The target is bacterial peptide deformylase.

Target sequence: MHVRVETEPNNELRVRSNEVPPSELGSARIKKLISDLTETMRAENGCGIAAPQVGIHERVIIVDPGNGPRAYVNPKIVSRSLRTFSFEEGCLSVPGVWGMVKRHRSVKVRAHDENGIEVSLQATDLEAVILQHEIDHLDGVLFIDRVEKITRLPNHQIL

Starting minibinder sequence: QDISDSARVLVAFLDPESRALFRRLVREHPRIRARVEGDHLRVTVETEEGVRVYELPINPKRF

Backbone model:
């Protein structure tokens, strides 16, 4: 089901999300949440979404850097490249705002998939950017908290 | 080759035809430069016949 995306200003976006308990990994409830998040991301033409963006404070994210959506439950970044770069980000929850954010060029992430199976991935470039952005949402952090330079604002004020 | 970090990442936001063209240009031309310029990826290629410039529209997605 396509669910309404929470947008700033909204305190729901600042709540730290809870880990999904081991007993619920791969459950029908979490699969439904993953399905709803995926449909919501697609309807908004996004390439990532986190559960707090629909008012659900659980550590579940969807990432699609162009090769199809993948769900990650209880994702943790376990290593980060030394090399970083600045990338212009936008967020479904901060409409009309874009800005340059410094991100690690690659990250290693451990998580569970939608079936509760442990997965580990080494992500680079866009996938790494999306993962860092979505995991920040789980901690109540928005990209505007990290922005070095705002490049676009709603209603087209010149920056 | 001279492809900025942002340009390399934004290839994912090119339409399929533009992405295929970019990949071909990178494969075929050792003297290539790519930079993000507004809503386009600007690709400059030096060939024996001169300089060619391509403007590839990017449609960035939010996340």
């Amino acid at each position: 089901m396509h669910v309404r995306v929470e947008t700033e200003p909204n305190n729901e976006l600042r709540v730290r999300s809870n880990e999904v308990p081991p007993s619920e990994l791969g459950s029908a409830r979490i699969k439904k949440l993953i399905s709803d998040l995926t449909e919501t991301m697609r309807a908004e033409n996004g390439c990532g979404i986190a559960a707090p963006q629909v008012g659900i404070h659980e550590r579940v994210i969807i990432v699609d850097p162009g090769n199809g959506p993948r769900a990650y439950v209880n994702p943790k970044i376990v290593s980060r490249s030394l090399r970083t770069f600045s990338f212009e980000e936008g967020c479904l929850s901060v409409p009309g705002v874009w800005g340059m954010v410094k991100r690690h060029r690659s990250v290693k992430v451990r998580a569970h998939d939608e079936n509760g199976i442990e997965v580990s991935l080494q992500a680079t470039d866009l996938e790494a950017v999306i993962l860092q952005h979505e995991i920040d949402h789980l901690d109540g952090v928005l990209f505007i908290d990290r922005v070095e330079k705002i490049t676009r604002l709603p209603n087209h004020q010149i920056l | 080759q001279d492809i900025s970090d942002s340009a390399r990442v934004l290839v994912a936001f090119l339409d399929p035809e533009s992405r295929a063209l970019f990949r071909r240009l990178v494969r075929e031309h050792p003297r290539i430069r790519a930079r993000v310029e507004g809503d386009h990826l600007r690709v400059t290629v030096e060939t024996e016949e001169g300089v060619r410039v391509y403007e590839l529209p990017i449609n960035p997605k939010r996340f």

Nothing here was measured: every structure and outcome is a computed prediction.

## Variant 1

Q: What do S6Q, R8A and R62K do to the starting binder?

A: Predicted binding is about the same, so the starting design stays. Binder Gln6 keeps the hydrogen bond to the backbone of target Ser86, and binder Lys62 reproduces the arginine's contacts. R8A removes both a salt bridge to target Asp125 and a like charge near target Arg105, effects that may cancel.

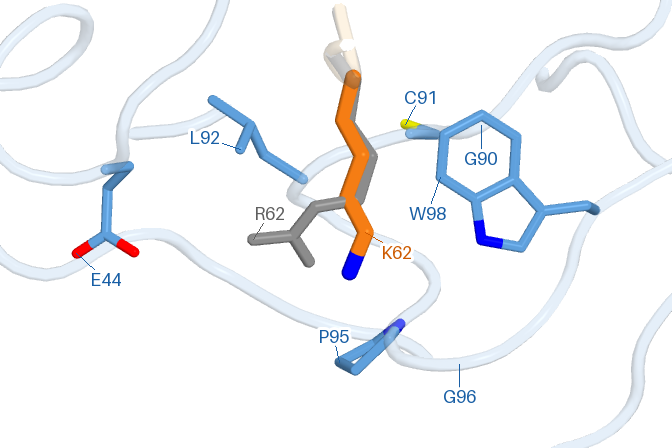
R62K, with the old side chain gray, the new one orange and target residues, including Leu92 and Trp98, blue. In every panel, a dashed line is a polar contact in that particular model; only those that persist from model to model count as bonds in the text.

## Variant 2

Q: What happens with three serines, D5S, P60S and F63S?

A: The variant is predicted to bind much more weakly than the start, with no reliable pose. Binder Phe63 had nestled against target Cys47, Val129, Ile130 and His133, Pro60 against target Trp98, and Asp5 had paired with target Arg83. Small, neutral serine is probably a poor substitute for such packing and charge.

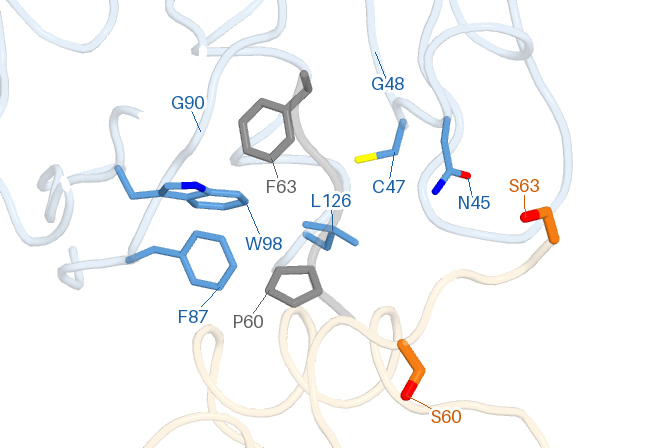
F63S and P60S laid onto the earlier design's pose, near target Cys47, Gly90 and Trp98.

## Variant 3

Q: How do S6Q, V9H and R62Y compare with the start?

A: Predicted binding is far weaker. Binder His9 gains a hydrogen bond to target Asp125, and Tyr62 a backbone bond to target Asn45. However, binder Gln6 lets go of target Ser86, and Phe63 loses its backbone bond to target Leu92. New bonds may not repay a disturbed fit.

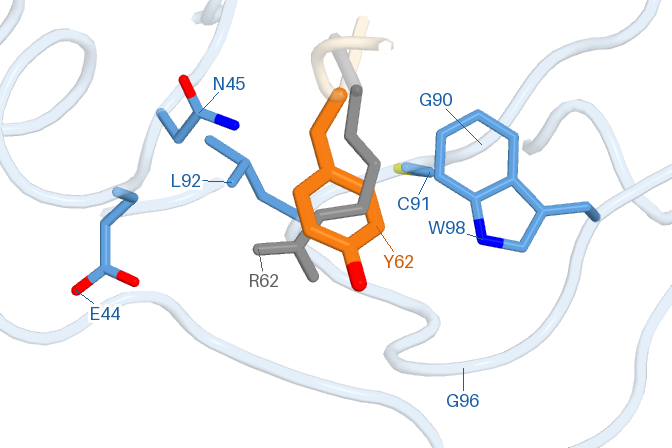
R62Y beside target Asn45, Leu92 and Trp98.

## Variant 4

Q: What follows from S6W, R8Y and R62L?

A: This design is expected to bind much more weakly than the start and cannot be placed confidently. The old side chains bonded to target Ser86, paired with Asp125 and lay along Gly90 to Leu92. Bulky hydrophobic replacements may suit these polar groups poorly.

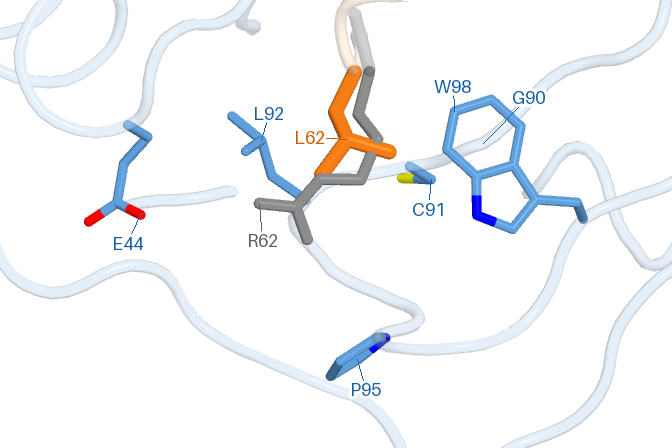
R62L with target Gly90, Leu92 and Trp98.

## Variant 5

Q: How does the binder respond to A12L and F63Y?

A: It is predicted to bind far more weakly than the start, and its position is uncertain. Binder Ala12 had only grazed target Pro65 and Leu126. Leucine may crowd that spot, or tyrosine's hydroxyl may fit badly in the largely nonpolar pocket that held binder Phe63.

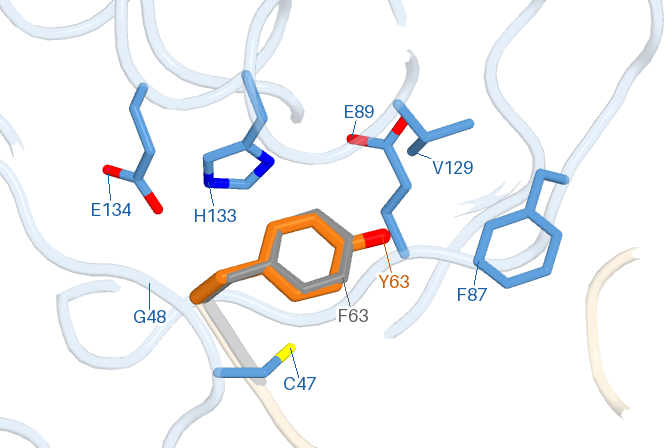
F63Y among target Cys47, Val129 and His133.

## Variant 6

Q: What comes of pairing V9A with F63M?

A: The variant is predicted to bind more tightly and becomes the best design so far. Binder Ala9 still touches target Phe85, Phe87 and Asp125, and binder Arg8 now rests against that aspartate. Binder Met63 retains most pocket contacts and the backbone bonds to target Gly90 and Leu92. Alanine may seat the helix better, or flexible methionine may fit more easily; neither swap is tested alone.

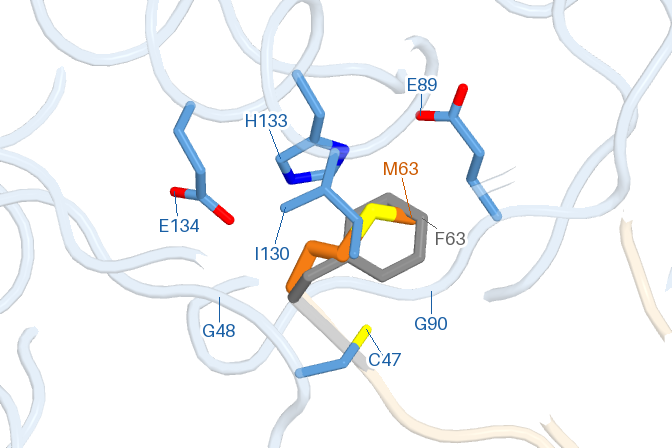
F63M among target Cys47, Ile130 and His133.

## Variant 7

Q: Building on variant 6, what do A9Y and L10M do?

A: They make predicted binding much weaker. Both residues keep their partners, including target Phe87, but binder Asp5 leaves target Phe85 and Ser6 loses its bond to target Ser86. The added bulk may displace the helix.

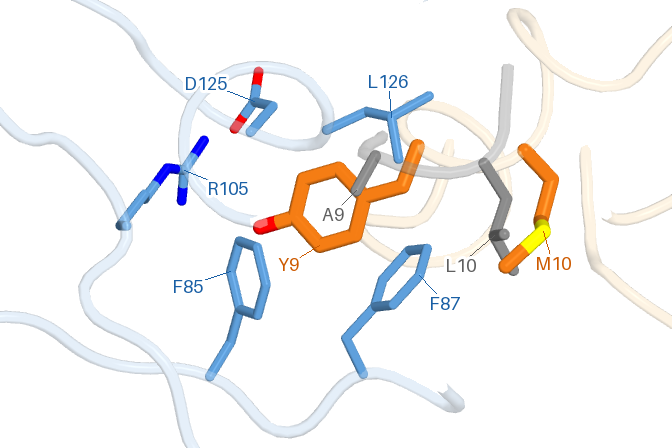
A9Y and L10M near target Phe85, Phe87 and Asp125.

## Variant 8

Q: What is the effect of D5S with R8P?

A: The binder is predicted to bind more weakly than variant 6. Its Ser5 trades salt bridges with target Arg83 and Arg105 for a backbone hydrogen bond to the latter, while its Pro8 scarcely reaches target Asp125. Proline may also distort the helix.

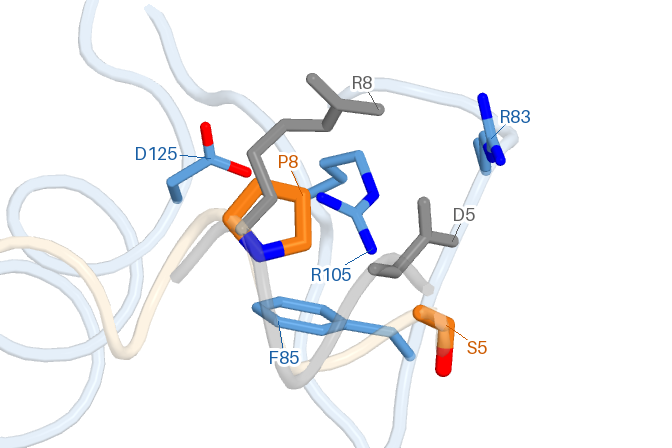
D5S and R8P near target Arg83, Arg105 and Asp125.

## Variant 9

Q: How do D5E, A9I and L10A fare?

A: Against variant 6, computed binding is much weaker. Binder Ile9 adds contact with target Leu126, but Ala10 leaves target Phe87, and binder Glu5 loses the aspartate's salt bridges. Since the charge is unchanged, side-chain length may matter at position 5.

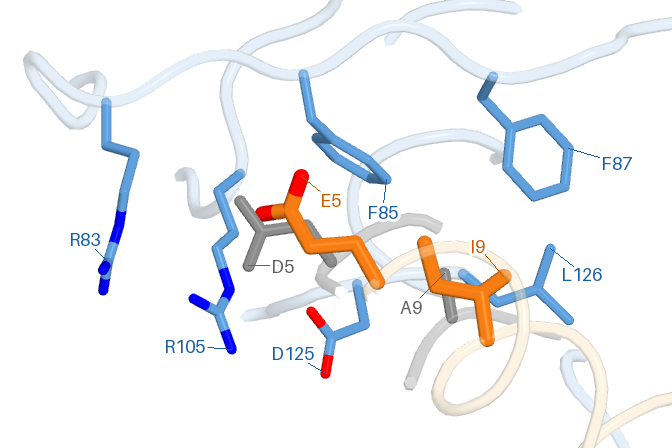
A9I and D5E with target Arg83, Phe85 and Leu126.

## Variant 10

Q: What do S6E and K61R bring?

A: Tighter binding is predicted, making this the best design so far. The contacts do not explain the gain: binder Glu6 loses the hydrogen bond to target Ser86, while Arg61 stays against target Asn45 and Cys47 but leaves Gly46.

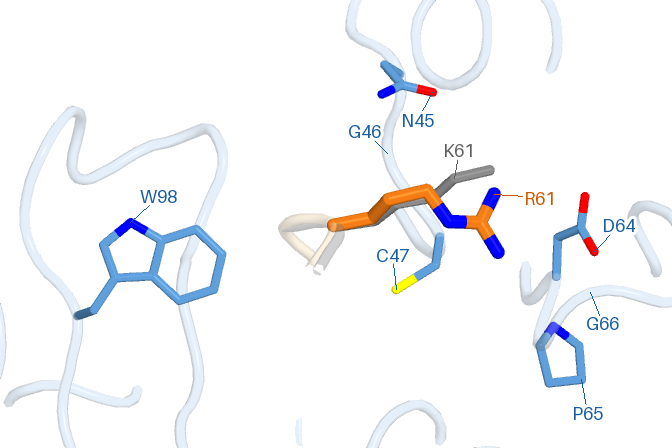
K61R beside target Asn45, Gly46 and Cys47.

## Variant 11

Q: Starting from variant 10, what happens with R8Q and R61L?

A: The design is predicted to bind far more weakly, and no dependable pose emerges. Binder Arg8 had leaned on target Asp125, and Arg61 on target Asn45 and Cys47. Either site may prefer a long, positive side chain.

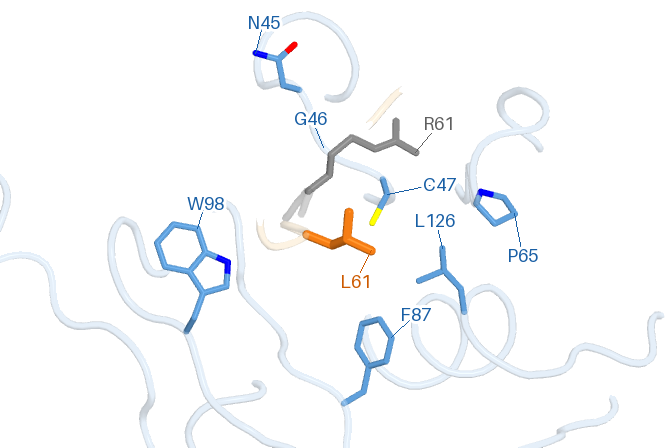
R61L near target Asn45, Cys47 and Pro65.

## Variant 12

Q: What results from D5K, A9T and R61T?

A: Predicted binding falls well below that of variant 10, leaving the pose unresolved. Binder Asp5 had paired with target Arg83 and Arg105, which would probably repel lysine. The threonines may also disturb packing against target Phe87 and Cys47.

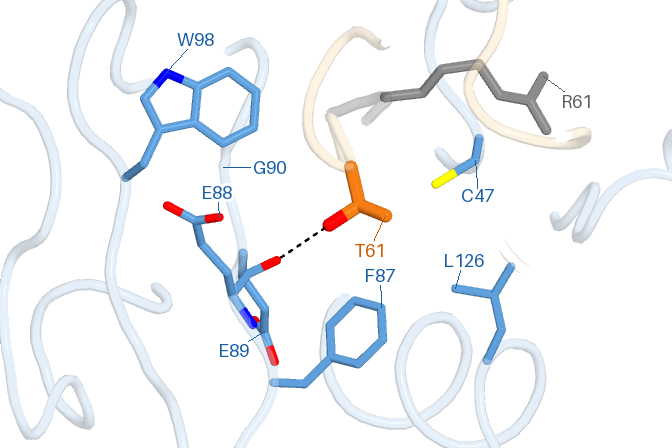
R61T with target Cys47, Phe87 and Trp98.

## Variant 13

Q: How does variant 10 take D5V, R61H and R62I?

A: It is expected to bind much more weakly, with no trustworthy placement. Valine cannot form binder Asp5's salt bridges, and the shorter tail side chains may not reach target Asn45 and Trp98 as the arginines did.

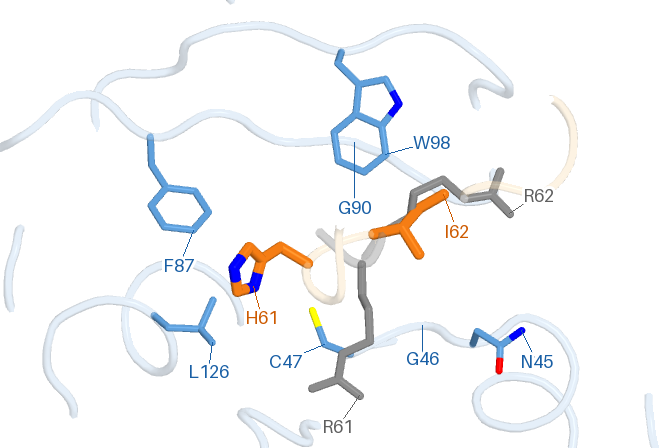
R62I and R61H near target Asn45, Cys47 and Trp98.

## Variant 14

Q: What changes with L10M and M63V?

A: This variant is predicted to bind more weakly than variant 10. Binder Met10 still meets target Phe87, but Val63 loses contact with target Val129 and the backbone bond to target Leu92. Short, branched valine probably underfills the pocket.

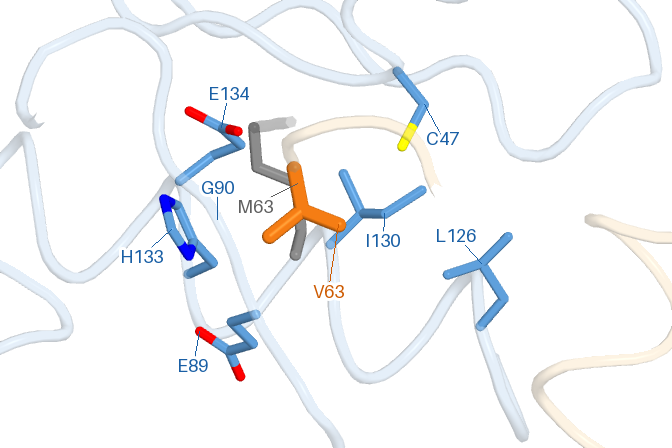
M63V among target Cys47, Ile130 and His133.

## Variant 15

Q: What if D5T and E6Q neutralize two acidic residues?

A: Modelled binding is weaker than for variant 10. Binder Gln6 restores the hydrogen bond to target Ser86, but Thr5 rests against target Phe85 and Arg105 without salt bridges. The lost charge pairing plausibly outweighs the recovered bond.

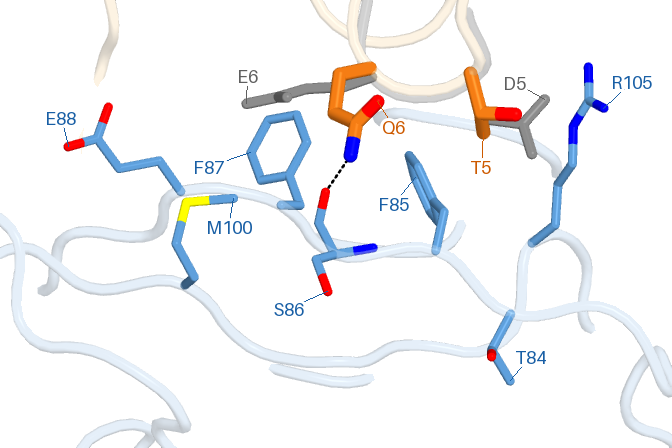
D5T and E6Q beside target Phe85, Ser86 and Arg105.

## Variant 16

Q: Where do F13V, R61M and R62N lead?

A: They lead to far weaker predicted binding than variant 10 and an uncertain pose. Binder Phe13 had spanned target Cys47, Phe87 and Leu126, a hydrophobic patch that valine may be too small to cover. Losing both positive tail residues could also contribute.

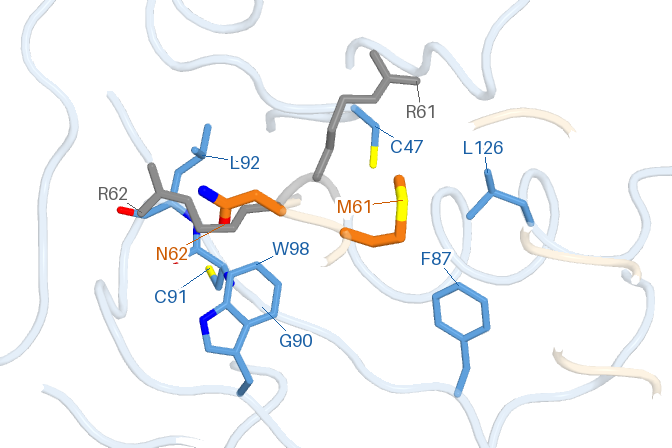
R62N and R61M with target Cys47, Leu92 and Trp98.

## Variant 17

Q: What do L10A, P60R and R62K do together?

A: The result is predicted to bind more tightly, replacing variant 10 as the best design so far. Binder Arg60 keeps proline's contact with target Trp98 and adds a salt bridge to target Glu88, despite lying near target Arg152. Binder Lys62 preserves the old contacts, while Ala10 only brushes target Phe87. Elsewhere, binder Ala12 meets target Leu126 and binder Asp39 pairs with target Arg152. The new salt bridges may help, though no swap is isolated.

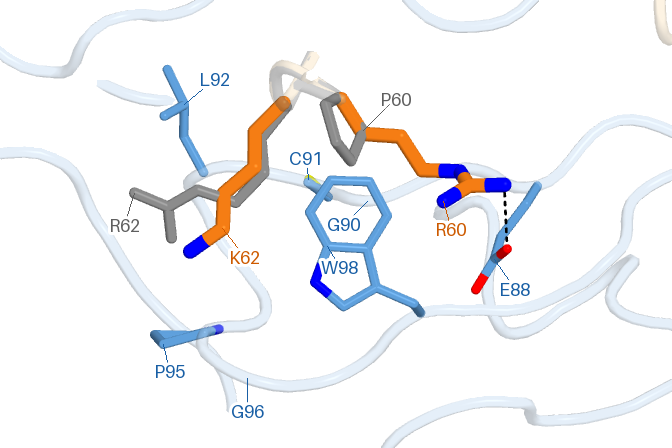
R62K and P60R near target Glu88, Leu92 and Trp98.

## Variant 18

Q: Applied to variant 17, how do D5P and A9L fare?

A: The binder is predicted to bind much more weakly. Its Pro5 still touches target Phe85 but forms no salt bridges. Its Leu9 reaches target Leu126 as its Ala12 loses that contact, suggesting a shifted helix.

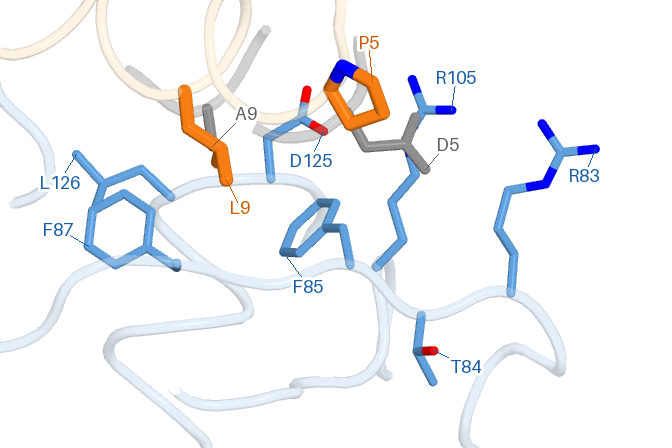
A9L and D5P beside target Arg83, Phe85 and Leu126.

## What the predictions favor

Variant 17 is the best overall and is predicted to bind far more tightly than the start. It carries S6E, V9A, L10A, P60R, K61R, R62K and F63M.

Final sequence: QDISDEARAAVAFLDPESRALFRRLVREHPRIRARVEGDHLRVTVETEEGVRVYELPINRRKM

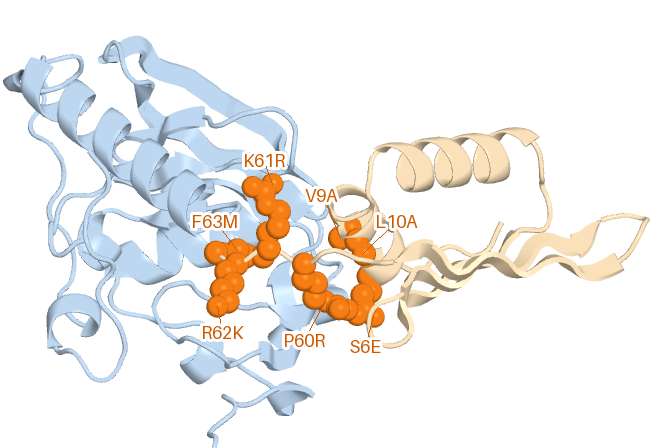
The final complex, with the target pale blue, the binder pale orange and side chains that differ from the start as orange spheres.

The binder's tail and first helix carry the modelled interface. Because swaps always come in groups, preferences at single positions are inferences.

In the tail, the predictions favor methionine at 63, a flexible hydrophobe against target Val129, Ile130 and His133. Designs with serine, tyrosine or valine there fare worse. Positions 60 to 62 suit long, positive side chains: arginine at 60 beside target Glu88, arginine at 61 against target Cys47, and lysine or arginine at 62 along target Trp98.

On the helix, they favor aspartate at 5 to pair with target Arg83 and Arg105, a small alanine at 9 against target Phe85 and Phe87, and, on thinner evidence, alanine at 12 and phenylalanine at 13 near target Leu126. Positions 6, 8 and 10 appear more tolerant. The changes to avoid are replacing binder Asp5, enlarging position 9, putting proline in the helix and removing the positive charge at 61 or 62.